The target is a PIN domain-containing protein from Cyanophyceae: MTIPLRCVVDTSVCIKYFISDPLTSKVNQLFDHLANPQTEMFVPDLFYIECANALWKYVRARMYTGAEVQADLATLKAFPLRVVSTADLMADAVAIALNYGISAYDGSM

The starting binder is a nanobody (VHH) of 115 residues: QLQLVESGGGLVQAGGSMRLSCAASRNVGNYMVGWHRQAPGKQRELVAKISGDKTSYADSVKGRFTISRDNTKNTVYLQMNSLKVEDTAVYYCAAGDTPTMVTYWGQGTQVTVSS

In silico complex, binder last:
């Protein structure tokens, strides 16, 4: 019996999916878990705005385009991520951790 | 400090091909490396980018230009096929240090496409 992955993902993890980083391969493995319908991946209520802002810094550095930011955000929105309020996220994360003993960074991220 | 030197530019007839090279003073495998171009009277635009194993292209060059990297030579290439007069520009290599967002620029190489 395998325990389904349940985790919280923040902007720093998201950015490594789109912007190459030594941890990008681990982030890819993390998001591959979304192919399992039992996977529950939670994000805070400001997640998408924070991701947009972080990607826009690369546009200002002239290494990214606005069209690429729009495409990346569309990709994120297509992921089955669960948006929760910060207060609800903390309660849900504690309940999940107590029942399953797994955190968002269980893959050594 | 990272240094970038472009080469391979010159004069080519429309429909022709050309390969640009960007030699880096050290390994840029962890950098976002791209080719920009600036035509007379226009703003510098990003035309091709490689980051890790991912590549992306401006719509105006997609299908005609290919960016690649040889980490053993610290070199990034831009293969330009089916060249058009509109591709005439100074081409610049740029490398971005993604943790700091510092971008290093080469001095540029002129590409002139004649009809």
């Amino acid at each position: 019996m395998t325990i389904p992955l349940r985790c919280v993902v923040d902007t720093s993890v998201c950015i490594k999916y789109f912007i190459s980083d030594p941890l990008t391969s681990k982030v890819n493995q993390l998001f591959d878990h979304l192919a399992n319908p039992q996977t529950e991946m939670f994000v805070p209520d400001l997640f998408y705005i924070e991701c947009a802002n972080a990607l826009w810094k690369y546009v200002r550095a002239r290494m990214y385009t606005g069209a690429e930011v729009q495409a990346d955000l569309a990709t994120l929105k297509a992921f089955p991520l669960r948006v929760v309020s910060t207060a609800d996220l903390m309660a849900d994360a504690v309940a999940i951790a107590l029942n399953y003993g797994i955190s968002a960074y269980d893959g050594s991220m | 400090q990272l240094q970038l030197v472009e080469s391979g530019g010159g004069l080519v007839q429309a429909g022709g091909s050309m390969r640009l090279s960007c030699a880096a003073s050290r390994n840029v495998g962890n950098y976002m490396v791209g080719w920009h171009r600036q035509a007379p009277g226009k703003q510098r635009e990003l035309v091709a980018k490689i980051s890790g194993d991912k590549t992306s292209y401006a719509d105006s060059v997609k299908g005609r230009f290919t960016i690649s990297r040889d980490n053993t030579k610290n070199t990034v290439y831009l293969q330009m096929n089916s060249l058009k007069v509109e591709d005439t520009a100074v081409y610049y290599c740029a490398a971005g240090d993604t943790p700091t967002m510092v971008t290093y620029w080469g001095q540029g190489t002129q590409v002139t496409v004649s009809s």

The site on the target comprises a loop around Ile19 and Ser20, a helix bearing Lys57, Tyr58 and Ala61, the following Arg62–Tyr64 loop, and the helical Glu68. Binder Met32 lies against target Ile19, Tyr58, Met63 and Tyr64, while binder Lys49 forms a salt bridge with target Glu68. CDR3 covers the helix, and framework residues meet target Arg62 and Met63.

Numbering is sequential along each chain and follows no antibody scheme. All structures, gains, losses and neutral effects are computed estimates, not measurements. Each mutant is made from, and compared with, the best design so far, called the working design.

## Mutant 1: G52E+T98E

Binder Gly52 in CDR2 grazes target Ser20, and Thr98 in CDR3 rests against target Ile19 and Tyr58. The G52E+T98E form is predicted to grip the target far less tightly and is dropped. No reliable pose emerges. One possible cost is placing a carboxylate against the largely nonpolar surface that Thr98 covers.

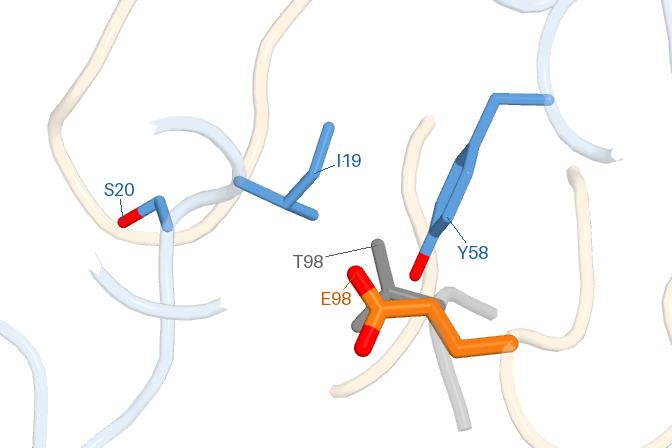
T98E is shown with the old side chain in gray, the new one in orange, and target Ile19, Ser20 and Tyr58 in blue. Each close-up shows one of several predicted models, with close polar atoms joined by dashes; the text counts only contacts that most of the models share.

## Mutant 2: G34Y+G52Q

Binder Gly34 in CDR1 and Gly52 lightly touch target Met63 and Ser20, respectively. Under these replacements, interaction is expected to be strongly disfavoured, and the working design stands. The binder's placement is uncertain, but a tyrosine ring may not fit beside target Met63.

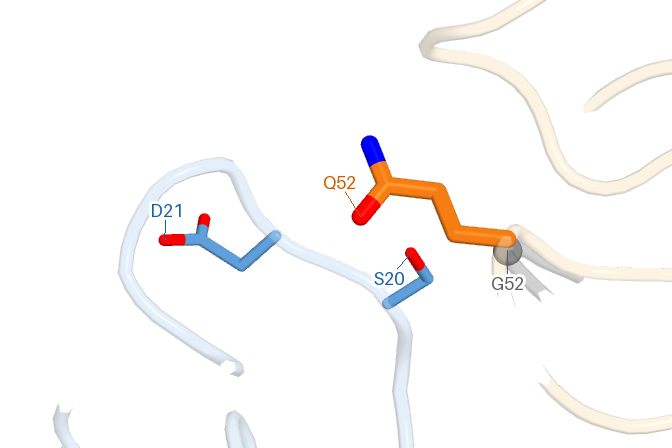
G52Q, laid onto the earlier design's pose, appears with target Ser20 and Asp21.

## Mutant 3: G34R+G52I+A94E

Binder Gly34 and Ala94 both skim target Met63, as Gly52 does target Ser20. The prediction for this mutant is reduced binding, so it is set aside. There is no dependable model of the complex, although two new charges near a hydrophobic methionine are a plausible liability.

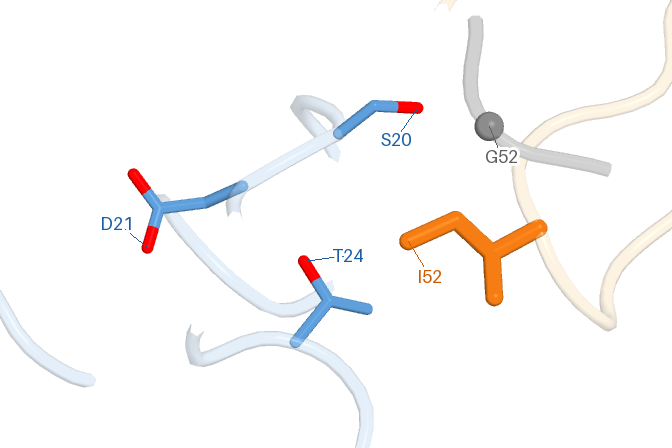
G52I is shown with target Ser20, Asp21 and Thr24.

## Mutant 4: S51Y+G52T+K54M

In the binder's CDR2, Ser51 and Gly52 brush target Ser20, and Lys54 hydrogen-bonds to the backbone of target Tyr17. The computed verdict is strongly detrimental, and nothing is kept. The mutant cannot be placed with confidence. Methionine lacks lysine's hydrogen-bond donor and tyrosine may crowd the loop, but their effects cannot be separated.

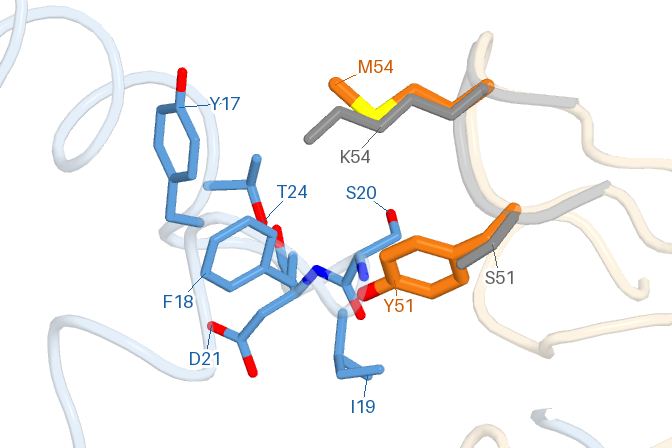
K54M and S51Y are overlaid on the earlier pose, with target Tyr17 through Asp21 and Thr24.

## Mutant 5: S51N

Binder Ser51 makes only marginal contact with target Ser20. The S51N form is predicted to grip the target more tightly and becomes the working design. Asn51 hydrogen-bonds to the backbone of target Phe18 and Ser20. Its amide probably reaches main-chain groups that the shorter serine cannot.

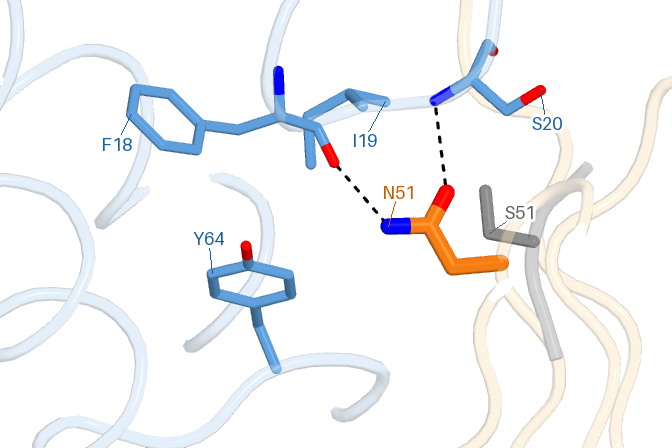
S51N is shown with target Phe18, Ile19, Ser20 and Tyr64.

## Mutant 6: M32I+N51L

Binder Met32 sits against target Ile19, Met63 and Tyr64, while Asn51 bonds to the backbone of target Phe18 and Ser20. With both replaced, interaction is expected to be heavily disfavoured, and the mutant is discarded. No trustworthy pose is found. Leucine cannot make the amide's hydrogen bonds, and β-branched isoleucine may fit less well than flexible methionine.

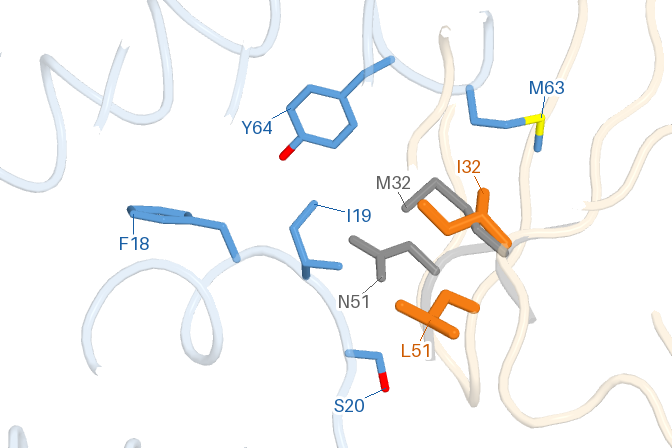
N51L and M32I are laid onto the earlier pose, with target Phe18, Ile19, Ser20, Met63 and Tyr64.

## Mutant 7: T98Q

Binder Thr98 contacts target Ile19 and Tyr58, and its backbone hydrogen-bonds to that tyrosine. The prediction for T98Q is weaker binding, so threonine stays. Gln98 still meets target Ile19 and bonds to the backbone of Ser20, but loses both interactions with Tyr58. The new bond apparently does not repay that loss.

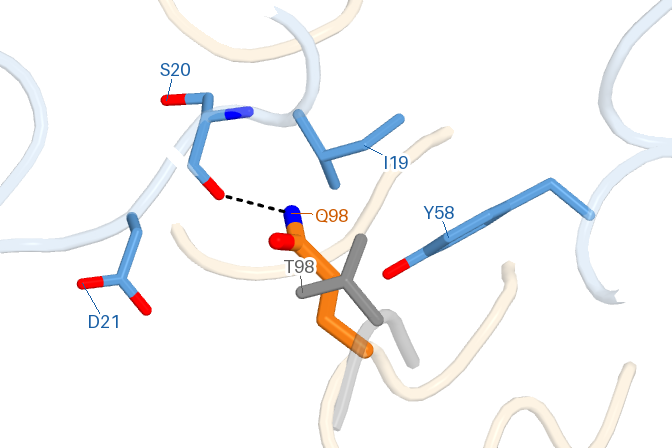
T98Q is shown with target Ile19, Ser20, Asp21 and Tyr58.

## Mutant 8: M32V+N51F+M101Y

Binder Met32 touches target Ile19, Met63 and Tyr64, Asn51 bonds to the target loop backbone, and Met101 lies along target Lys57 and Tyr58. The modelled effect is severely detrimental, leaving the working design unchanged. The arrangement of the complex is unresolved. Shorter reach at 32, lost hydrogen bonds at 51 and added bulk at 101 could each contribute.

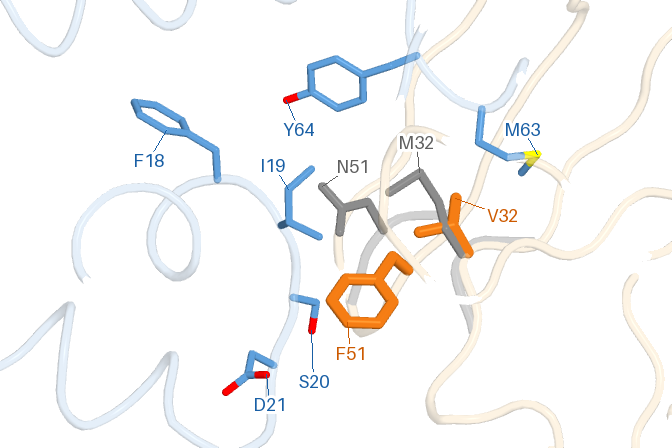
N51F and M32V are superimposed on the earlier pose, with target Phe18 through Asp21, Met63 and Tyr64.

## Mutant 9: D97N

Binder Asp97 in CDR3 has no persistent contact with the target. The D97N form is predicted to hold the target less tightly and is not retained. Asn97 also makes no lasting contact. Elsewhere, binder Asn30 gains contact with target Pro22 and Met32 with target Tyr58, but the backbone bond from binder Thr98 to Tyr58 disappears. This suggests an indirect effect on the shape of CDR3.

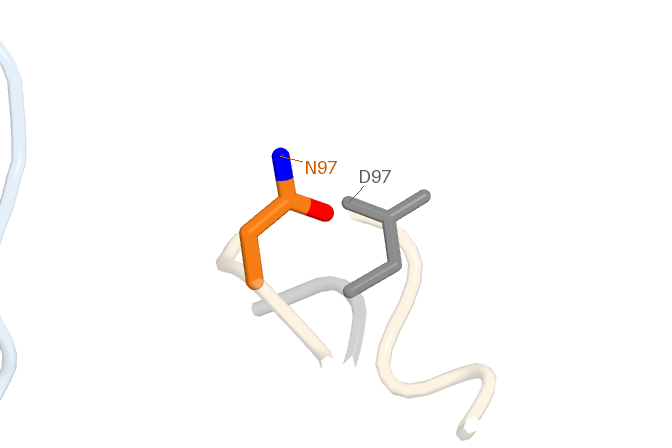
D97N is shown with no target residue near enough to draw.

## Mutant 10: G52Y+G96L

Binder Gly52 and Gly96 scarcely reach target Ser20 and Met63, respectively. Under G52Y+G96L, interaction is expected to be favoured, and both replacements join S51N in the working design.

Tyr52 lies across target Ser20, Asp21 and Pro22, and Leu96 nestles against target Tyr58, Ala61 and Met63. Neighbouring contacts shift: binder Met32 trades target Tyr64 for Tyr58, Asn51 loses its bond to target Phe18, and Thr98 leaves target Ile19. Both new side chains probably fill vacant space, a ring against the loop and an aliphatic group against the nonpolar patch, though neither can be credited alone.

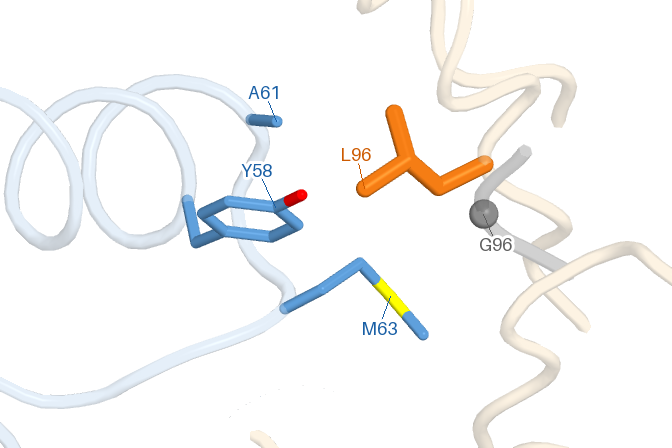
G96L is shown with target Tyr58, Ala61 and Met63.

## Mutant 11: G29A

Binder Gly29 in CDR1 forms no stable target contact. The prediction for G29A is essentially unchanged binding, and glycine is kept. Ala29 does not engage the target either, which probably explains why the added methyl group matters little.

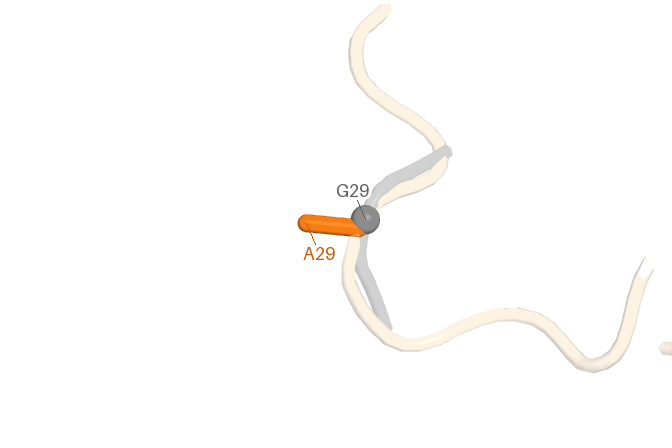
G29A is shown with no target residue within drawing range.

## Mutant 12: D53E+T98Q+P99K

Binder Asp53 and Pro99 lack steady target contacts, and Thr98 now only grazes target Tyr58. The computed verdict is beneficial, and all three replacements are carried forward.

Gln98 lies against target Tyr58 and hydrogen-bonds to it, while binder Glu53 and Lys99 find no regular partner. In mutant 7, T98Q gives up good contacts with Tyr58, whereas here there is little to give up. The changed surroundings, including Leu96 and the removal of a rigid proline, may redirect the glutamine, but its contribution is not isolated.

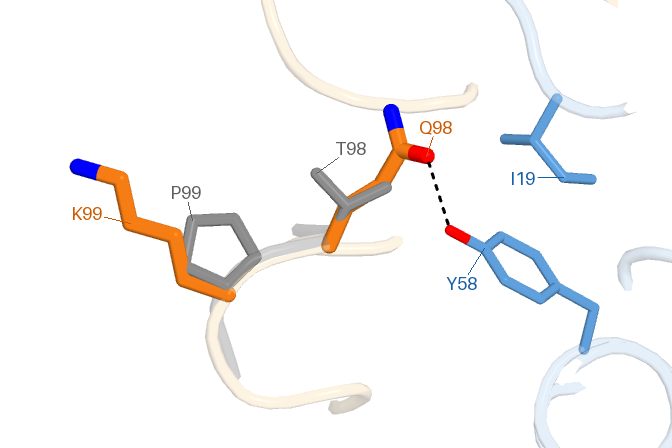
T98Q and P99K are shown with target Ile19 and Tyr58.

## Mutant 13: Y52Q+Q98T

Binder Tyr52 covers target Ser20 through Pro22, and Gln98 contacts and bonds to target Tyr58. The Y52Q+Q98T form is predicted to grip less tightly and is dropped. Gln52 reaches only target Ser20, and Thr98 hardly meets Tyr58. Thinner contact at both places is the likely cause.

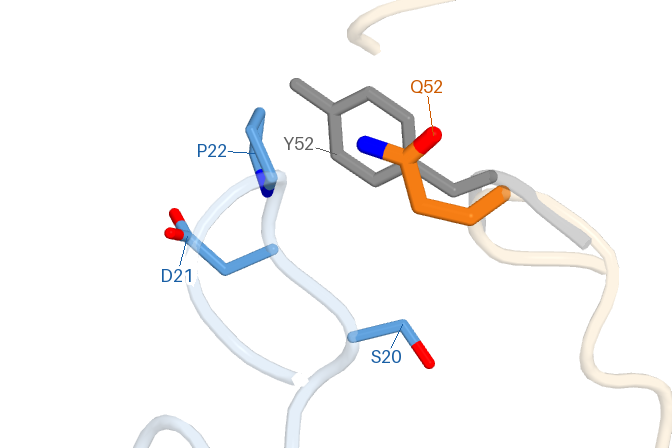
Y52Q is shown with target Ser20, Asp21 and Pro22.

## Mutant 14: S56E+L96D

Binder Ser56 is in slight contact with target Glu68, and Leu96 sits against target Tyr58, Ala61 and Met63. With these replacements, interaction is expected to be sharply disfavoured, so neither is adopted. No credible pose results. Asp96 would probably bury a charge in the nonpolar patch, and Glu56 may repel target Glu68.

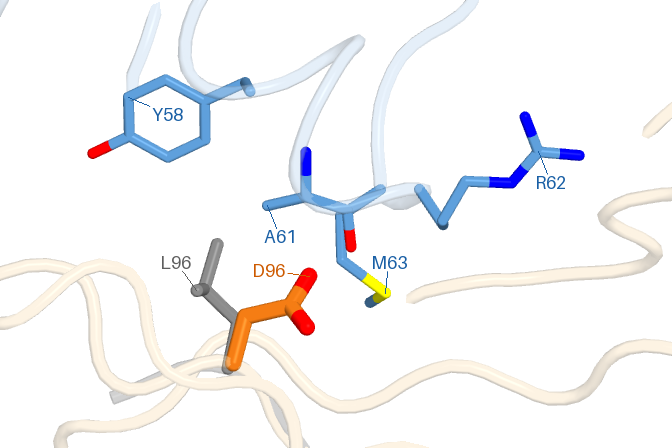
L96D is laid onto the earlier pose, with target Tyr58, Ala61, Arg62 and Met63.

## Mutant 15: N51L+Y52G+Q98T

Binder Asn51 bonds to the backbone of target Ser20, Tyr52 spans target Ser20 through Pro22, and Gln98 engages target Tyr58. The prediction is reduced binding, and the working design stands. Leu51 contacts target Ile19 and Ser20, Thr98 rests on target Tyr58, and Ser56 gains a bond to target Glu68. These contacts seem insufficient to offset the lost ring and amide hydrogen bonds.

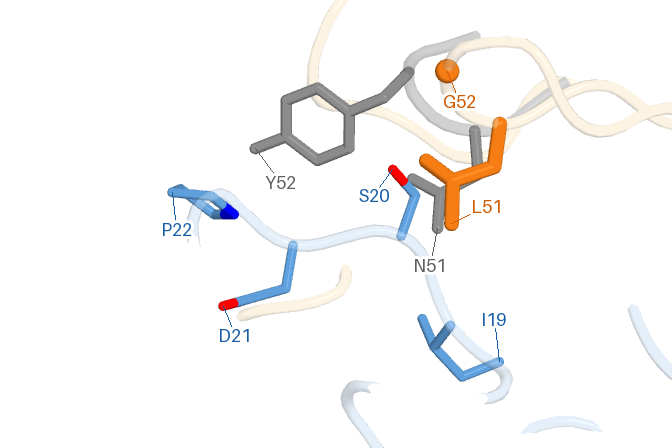
N51L and Y52G are shown with target Ile19 through Pro22.

## Mutant 16: G34L+N51D+Y52D

Binder Gly34 borders target Met63, while Asn51 and Tyr52 hold the target's Ser20–Pro22 stretch. The modelled effect is highly detrimental, and the mutant is rejected. Its position on the target is unclear. Two carboxylates near target Asp21 may be repelled, and Leu34 may crowd Met63.

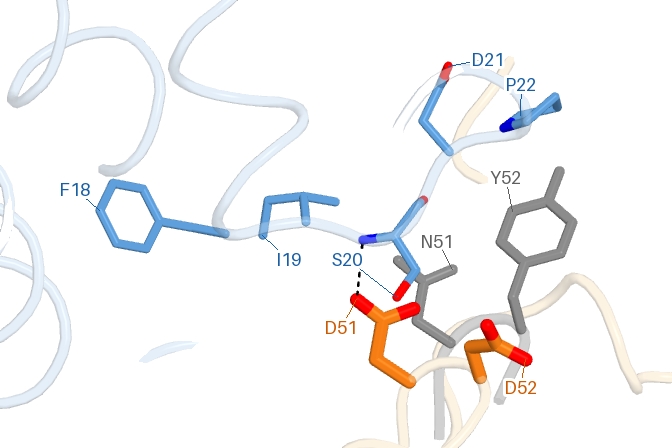
N51D and Y52D are shown with target Phe18 through Pro22.

## Mutant 17: L96F

Binder Leu96 occupies the patch formed by target Tyr58, Ala61 and Met63. The L96F form is predicted to grip less tightly, so leucine remains. Phe96 touches the same residues, but binder Met101 loses contact with target Tyr58. The larger, flat ring may displace its neighbour without adding useful contact.

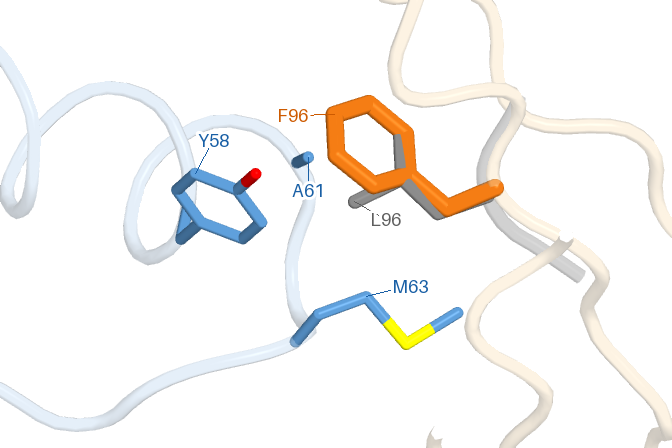
L96F is shown with target Tyr58, Ala61 and Met63.

## Mutant 18: G34I+S56K

Binder Gly34 and Ser56 make glancing contact with target Met63 and Glu68, respectively. Under G34I+S56K, interaction is expected to be strongly disfavoured, and neither replacement is kept.

Ile34 presses on target Met63, and Lys56 forms a salt bridge with target Glu68. However, binder Leu46 and Lys49 lose their packing against Met63, and Lys54 loses a bond to the backbone of target Phe18. Bulk at 34 may disrupt established contacts, consistent with the other mutants at that position, although it is never tested alone.

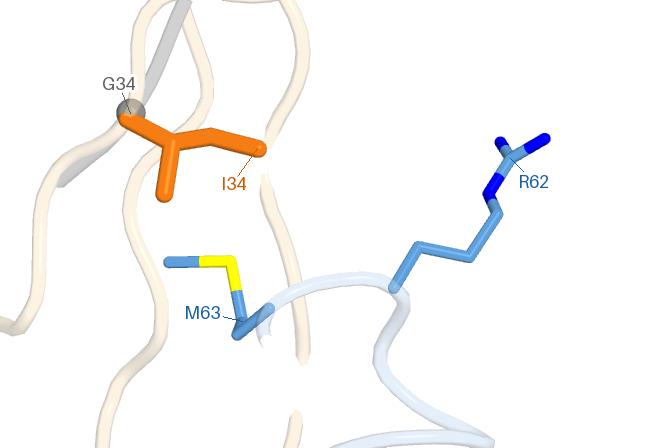
G34I is shown with target Arg62 and Met63.

## Final design

The best design carries S51N+G52Y+D53E+G96L+T98Q+P99K. It has a confidently modelled interface and is predicted to bind far better than the starting nanobody.

Its sequence is: QLQLVESGGGLVQAGGSMRLSCAASRNVGNYMVGWHRQAPGKQRELVAKINYEKTSYADSVKGRFTISRDNTKNTVYLQMNSLKVEDTAVYYCAALDQKTMVTYWGQGTQVTVSS

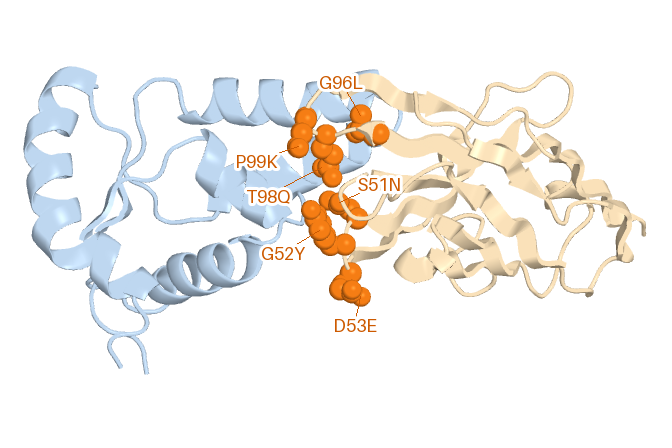
The final complex is shown with the target in pale blue, the binder in pale orange, and side chains that differ from the start as orange spheres.

## What the target wants from a binder

The predictions favour aliphatic or flexible nonpolar side chains over target Tyr58, Ala61 and Met63. Binder Leu96 and Met32 cover this patch, flanked by Met101 and Leu46. Gln98 adds a hydrogen bond to target Tyr58, but is favoured only in the company of other replacements.

Along the target's Phe18–Pro22 stretch, the preferred binder residues are a small amide at 51 to bond with the backbone and an aromatic ring at 52 to cover the loop, with Lys54 bonding to the backbone of Phe18. The remaining interface is inherited from the start. Binder His36, Lys49 and Thr103 bond to the backbone of target Arg62, Met63 and Ala61, respectively, Lys49 pairs with target Glu68, and Trp105 lies against target Arg62.

The predictions disfavour phenylalanine at binder position 96 and asparagine in place of Asp97, even though Asp97 has no steady target contact. On the weaker evidence of combined replacements, they also argue against enlarging Gly34, β-branched residues at 32, and acidic side chains facing the nonpolar patch, Asp21 or Glu68 of the target. New contacts appear to help only when they outweigh those they displace.